User: The target is an MTS domain-containing protein from Strongyloidea.

Target sequence: MDEDENLNILDVSEEACVFAISLAEKHSNNKWVFVLCLFYTKGSFTKYSIGKFDVIILNEVTHEISDMAIFFRKLKTLLNDDAPIVILSRPKNPPLPVPDCCLLLWRKLAPTREEILAAAKAQSFSAAVPVSVDRFDWEKILYSGCFPAVRNTIKCTEKEIRDYCNNISGKVTFEEKLNIFLLKNA

Starting minibinder: MRREFLFSVPAEERYELFRRLVRRGFVVIAIYENGRFYANIYEEDAPRPPYRAELVDGIFYLYRLR

Computed backbone of the complex, before any changes:
């Protein structure tokens, strides 16, 4: 996915992510389509006239899908030949420095690696990315709603986030862990 | 296609607008293409979007489609 690529890219996520749109601006030769909805279970958006894609990215949405095998089959109807589906999900027990109440809900909702692989014949990889950010920036990141574990936890109020971050000395340092699944259309 | 202007928000507020729409059950199809950013906003299972939004010179305009 390198210089002068004219790829059609579909990003399926629950809420718009500033990072994903910033990435689209940096790769301006590509067409980016973002699907934002709460109800992925039927893949209803596959009926819309939105085109065919060279890559489909599922960005932290597998916890919202009731029948992944049916959903993946519907997504395949939107793929150009040999085009992959890329799935990004945090593990069930992520090393994410958030209030404990957020991790409890996530553990109940998140699928295991094995559940995803049972729904899709895919290669799977793990990625670990070191993160070091100022505690004040971390507070803004948590408040942004970019983490499903945080935004979906009713008990995790602005006060809970602020109190959590105020107990941090200096920087938040951790290793972000992501599971990556590559499902090819052949 | 006829469209009725509803309201606008600054470009940086378009993400919060999308969040509110999604939480109300809409499906937002946002498109970045050739330096343009726009969105078609669907009711669940409807094949035609009742709303469209377009980013023009830092302002994100929302329209009702007929």
């Amino acid at each position: 996915m390198d210089e002068d690529e004219n790829l059609n890219i579909l990003d399926v996520s629950e809420e718009a992510c500033v990072f994903a749109i910033s990435l689209a601006e940096k790769h301006s030769n590509n067409k980016w389509v973002f699907v934002l909805c709460l109800f992925y279970t039927k893949g209803s958006f596959t009926k819309y006239s939105i085109g065919k894609f060279d890559v489909i990215i599922l960005n932290e949405v597998t916890h919202e899908i009731s029948d992944m095998a049916i959903f993946f089959r519907k997504l395949k109807t939107l793929l150009n030949d040999d085009a992959p589906i890329v799935i990004l999900s945090r593990p069930k027990n992520p090393p994410l420095p958030v209030p404990d109440c957020c991790l409890l809900l996530w553990r109940k909702l998140a699928p295991t690696r094995e559940e995803i692989l049972a729904a899709a014949k895919a290669q799977s990889f793990s990625a670990a990315v070191p993160v070091s950010v100022d505690r004040f920036d971390w507070e803004k990141i948590l408040y942004s709603g970019c983490f499903p574990a945080v935004r979906n936890t009713i008990k995790c109020t602005e006060k809970e986030i602020r109190d959590y971050c105020n107990n941090i000395s200096g920087k938040v340092t951790f290793e972000e862990k992501l599971n990556i699944f590559l499902l090819k259309n052949a | 296609m006829r469209r009725e202007f509803l309201f606008s928000v600054p470009a940086e507020e378009r993400y919060e607008l999308f969040r509110r729409l999604v939480r109300r059950g809409f499906v937002v199809i946002a498109i970045y293409e050739n330096g343009r950013f726009y969105a078609n906003i669907y009711e669940e299972d409807a094949p035609r979007p009742p709303y469209r939004a377009e980013l023009v010179d830092g302002i994100f305009y929302l329209y009702r489609l007929r």

All structures here, and all effects on binding, are computed rather than measured.

If we introduce I29K, A30R and Y42F into the binder, should we expect it to improve?

Advisor: No, expect a decline. Binder I29 lies against target V35 and Y48, whereas K29 touches V33, hydrogen-bonds to the I50 backbone and sits near the like charge of target K31. Binder R30 adds a hydrogen bond to the target F34 backbone, but F42 loses target Y48. The pose shifts, and binder Y15 and F18 leave their hydrophobic partners. Added charge may suit this largely nonpolar surface poorly, though no single substitution can be blamed.

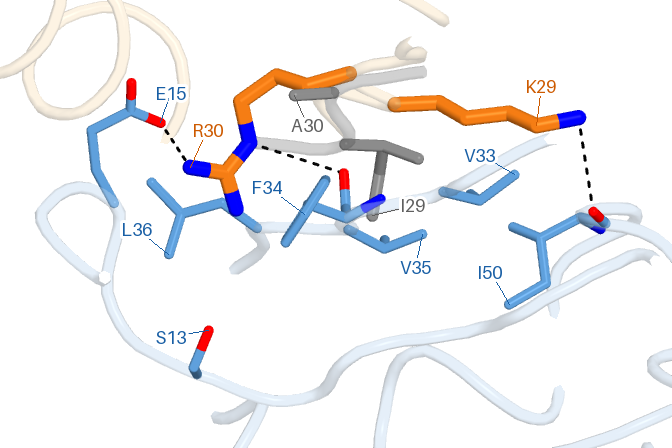
A30R and I29K near target V33, F34, V35 and I50, with old side chains gray, new ones orange and target residues blue. Only one of the repeated predictions is pictured each time, with dashes for its possible hydrogen bonds; the text goes by what most predictions agree on, which may be fewer bonds.

User: Is the Y15I, V27W, A46V candidate worse at binding than the parent sequence?

Advisor: Yes, it is predicted to be worse. Binder I15 keeps target I21 but trades V18 for A16. The larger W27 reaches target S44 and F45 as well as C37 and Y48, while binder position 46 still only grazes Y48. Despite some gains elsewhere, binder R23 loses its salt bridge to target E15, and binder I29 moves from target Y48 to I50. Those losses may outweigh the tryptophan's reach.

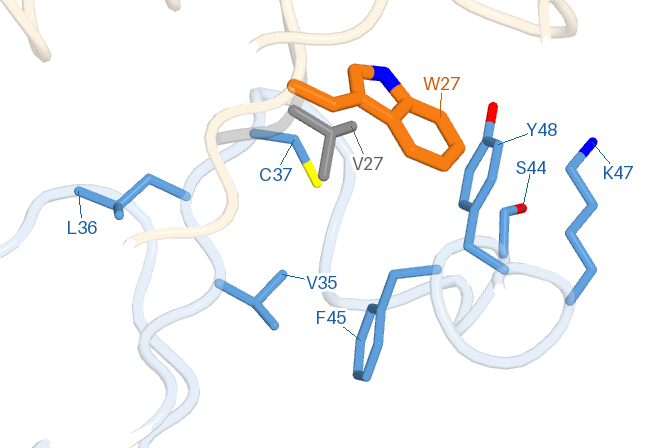
V27W beside target C37, S44, F45 and Y48.

User: True or false: R23L, Y32F and E33P together strengthen binding.

Advisor: False; predicted binding is far weaker. In the parent sequence, R23 pairs with target E15, Y32 has a backbone hydrogen bond to target W32, and E33 rests on target K31. The candidate cannot be placed reliably, so its contacts are unknown. Leucine cannot form the salt bridge, and proline could distort the strand; either might contribute.

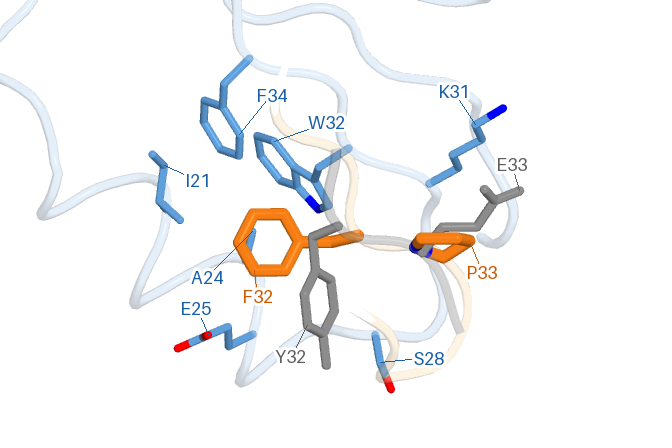
Y32F and E33P near target A24, E25, S28, K31 and W32.

User: If we make F18L, do we lose affinity?

Advisor: No, predicted affinity is kept, but without a clear gain the parent sequence stays. F18, on the binder's first helix, touches target L36, while the smaller leucine finds no stable partner. Binder I29 picks up target I50 and binder E44 gains a backbone hydrogen bond to target Y48, which may compensate.

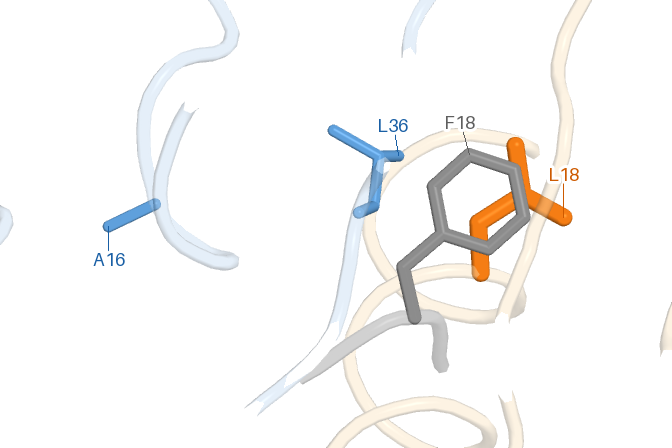
F18L near target A16 and L36.

User: Does the I31V candidate lose affinity for the target?

Advisor: No, affinity is expected to be preserved. On the binder's second strand, both isoleucine and valine lie against target K31 and V33, so the extra carbon appears dispensable. The parent sequence keeps I31.

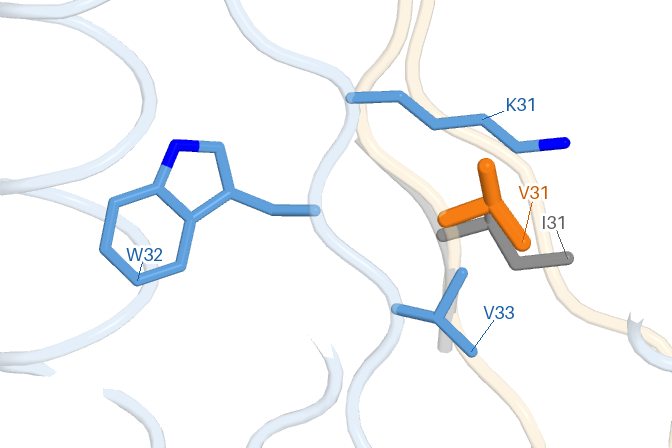
I31V beside target K31, W32 and V33.

User: Should we expect an improvement from Y15F, G25T and I31Q?

Advisor: No, expect a steep decline. In the parent sequence, Y15 covers target V18 and I21, loop residue G25 skims target F39, and I31 meets target K31 and V33. No trustworthy pose emerges for the candidate, so contacts cannot explain the drop. Replacing a flexible glycine might strain the loop, but that effect is not isolated.

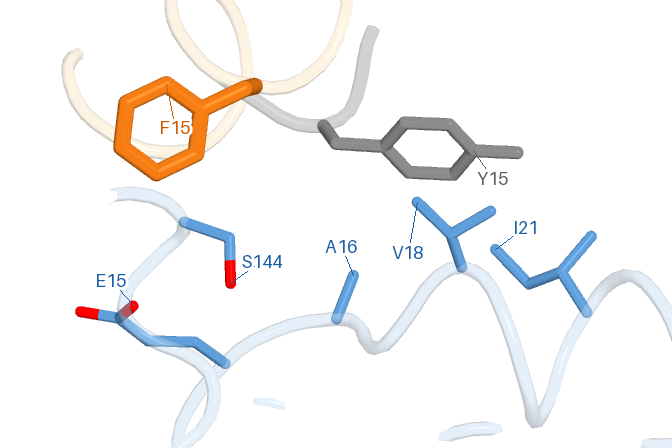
Y15F, overlaid on the parent sequence's pose, near target V18 and I21.

User: Does the G25T, V27F, A46F candidate bind worse than the parent sequence?

Advisor: Yes, far worse in the prediction. Binder V27 normally fits against target C37 and Y48, while binder loop residues G25 and A46 hardly reach the target. All three substitutions add bulk, so crowding is plausible, but the candidate's placement is too uncertain to show it.

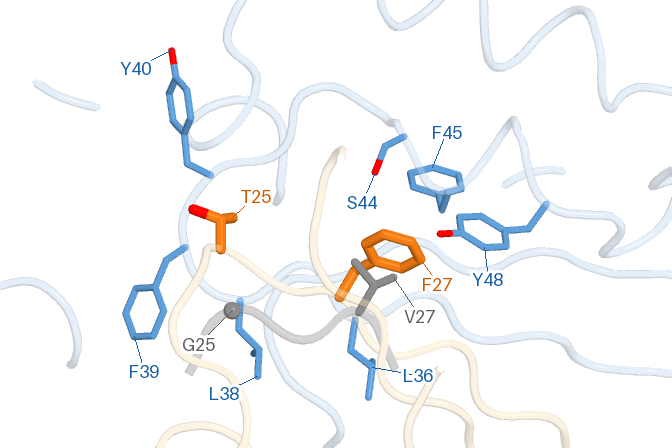
V27F and G25T near target L38, F39, F45 and Y48.

User: True or false: combining A30L, Y32A and A46E strengthens binding.

Advisor: True, predicted binding improves, and this candidate becomes the parent sequence. On the binder's second strand, L30 keeps the backbone hydrogen bond and packing with target F34 and now reaches L36. Binder A32 gives up the tyrosine's contacts with target A24, E25 and S28 but retains the backbone bond to W32. Binder E46 only brushes target Y48, as alanine does, and binder I29 gains target I50. Leucine may fill hydrophobic space that alanine leaves open, although the credit belongs to the combination.

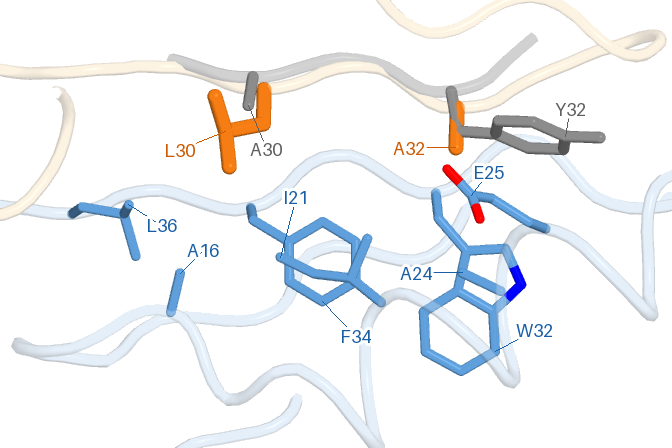
Y32A and A30L near target A24, E25, W32, F34 and L36.

User: If we now make P47L, do we lose affinity?

Advisor: No, we are predicted to gain it, and P47L joins the parent sequence. Proline in this binder loop scarcely meets target Y48, whereas leucine settles against both K47 and Y48. Its longer nonpolar side chain probably suits the lysine's hydrocarbon stem and the tyrosine ring. Farther away, binder A32 comes into contact with target A24.

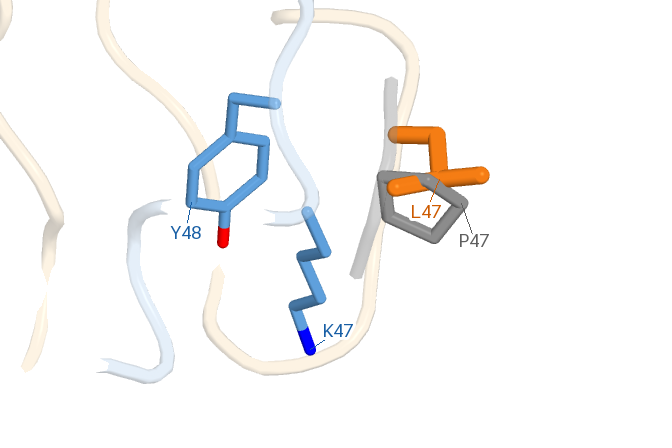
P47L beside target K47 and Y48.

User: Does the L30R candidate lose affinity for the target?

Advisor: Yes, a large loss is predicted. Like leucine, binder R30 bonds to the target F34 backbone and lies against F34 and L36. Binder A32 loses target A24 and binder I31 gains target V33, small changes that hardly explain the result. The likelier cause is the cost of placing a charge among hydrophobic side chains, which also fits the decline of the earlier candidate containing A30R.

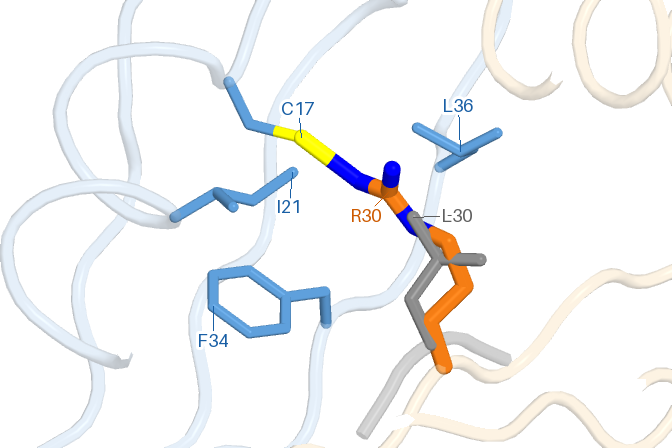
L30R among target I21, F34 and L36.

User: If we introduce Y15F, I29M and Y42S, should the binder improve?

Advisor: No, expect a large decline. Binder F15 keeps target V18 and I21. However, M29 exchanges target Y48 for V33 while keeping I50, and the short S42 on the third strand also loses Y48. Binder L47 comes away from target K47 and Y48 too. Uncovering Y48 is a plausible cause, though the substitutions' effects cannot be separated.

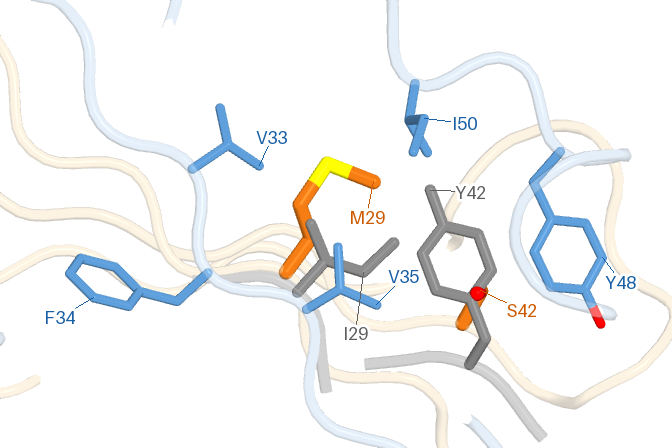
I29M and Y42S near target V33, Y48 and I50.

User: Is the I29L, F37L, E46D candidate a weaker binder than the parent sequence?

Advisor: Yes, it is modelled as much weaker. Binder L29 holds target I50 but swaps Y48 for V35. On the third strand, L37 retains target I21 and E25, and binder D46 remains at the fringe of target Y48. Binder L30 meanwhile moves from target L36 to I21. These substitutions are conservative, so precise shape may matter, but the contacts do not clearly account for so large a drop.

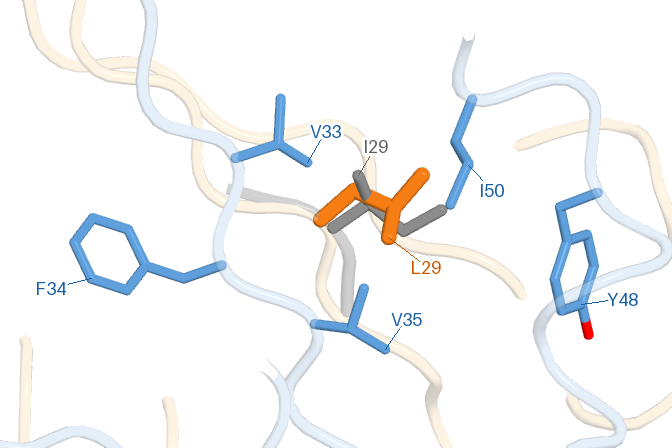
I29L near target V35, Y48 and I50.

User: True or false: I31T strengthens binding to the target.

Advisor: False; computed binding is essentially unchanged, and the parent sequence stays. Binder T31 rests on target K31 just as isoleucine does. Isoleucine, valine and threonine all branch at the beta carbon, which favors strands and may explain why each is tolerated.

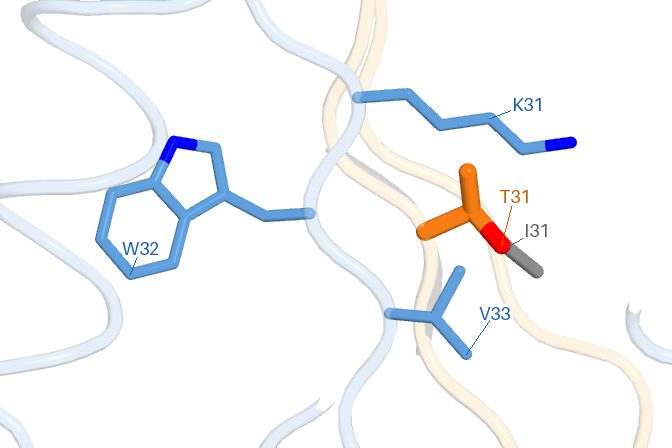
I31T beside target K31, W32 and V33.

User: If we make Y15I, G25W and L30I, do we lose affinity?

Advisor: Yes, predicted affinity falls sharply. In the parent sequence, Y15 meets target V18 and I21, G25 lightly touches target L38, and L30 spans target F34 and L36. The candidate has no dependable pose, leaving the cause open. Y15I and a replacement of G25 each appear in earlier weaker candidates, but never alone.

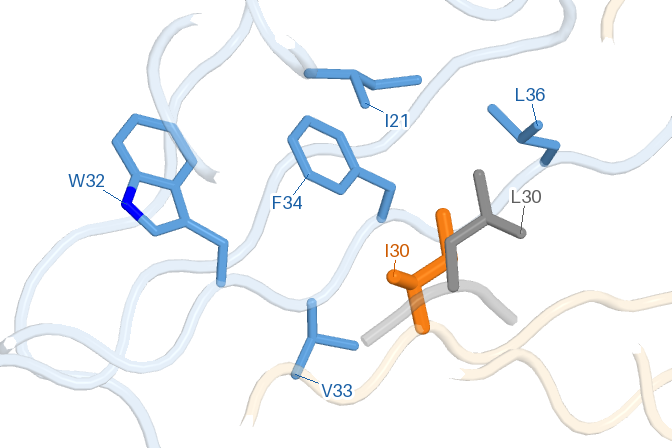
L30I, overlaid on the parent sequence's pose, near target I21, F34 and L36.

User: Does the V22T, G25W, A32S candidate lose affinity?

Advisor: Yes, much of its predicted affinity is lost. On the binder helix, V22 touches target L36, C37 and L38, and the more polar threonine loses L38. Binder W25 makes no lasting contact despite its size. Binder S32 keeps the backbone bond to target W32 but leaves A24, and binder F37 loses target E25. Poorer nonpolar packing and loop strain could both contribute.

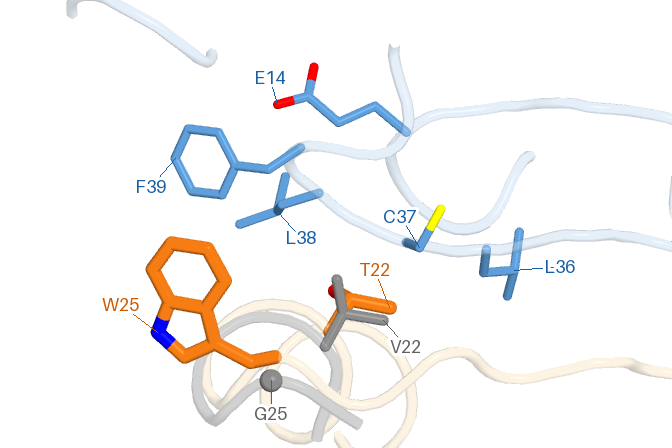
V22T and G25W near target L36, C37 and L38.

User: Which design is best overall?

Advisor: It is the one carrying A30L, Y32A, A46E and P47L. It is predicted to bind far better than the starting design, and its interface is modelled with confidence.

Final sequence: MRREFLFSVPAEERYELFRRLVRRGFVVILIAENGRFYANIYEEDELRPPYRAELVDGIFYLYRLR

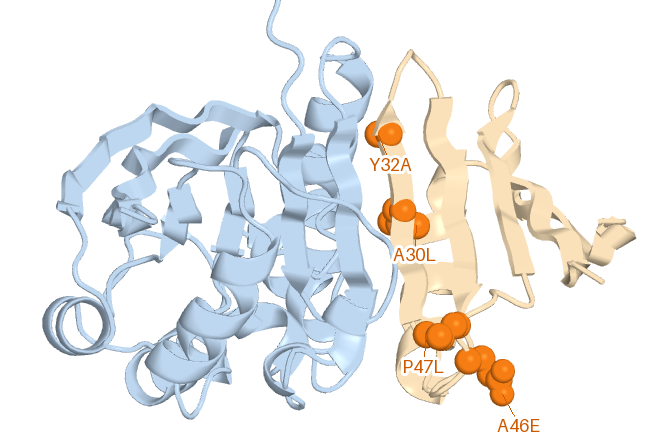
The whole final complex, with the target pale blue, the binder pale orange and side chains that differ from the start as orange spheres.

User: What does this target want from a binder?

Advisor: The predictions favor a strand that pairs with the target's own, with backbone hydrogen bonds from binder V28, L30 and A32 to target L36, F34 and W32. Leucine suits binder position 30, alanine suffices at 32 alongside it, and 31 accepts isoleucine, valine or threonine.

They also favor a hydrophobic cluster around target Y48, formed by binder V27, I29, Y42 and L47. Leucine at 47 is the one gain traced to a single substitution. On the binder helix, Y15 covers target V18 and I21, V22 lies against target L36 through L38, and position 18 tolerates phenylalanine or leucine. Binder F37 adds packing against target I21 and E25. Charges fit where they have partners, with binder R14, R19 and D45 pairing with target E25, E15 and K47, respectively.

The clearest thing to avoid is arginine at binder position 30. On evidence from combined substitutions only, the predictions also disfavor replacing binder Y15, G25 or I29, enlarging V27, putting proline at 33, or loosening the packing around target Y48.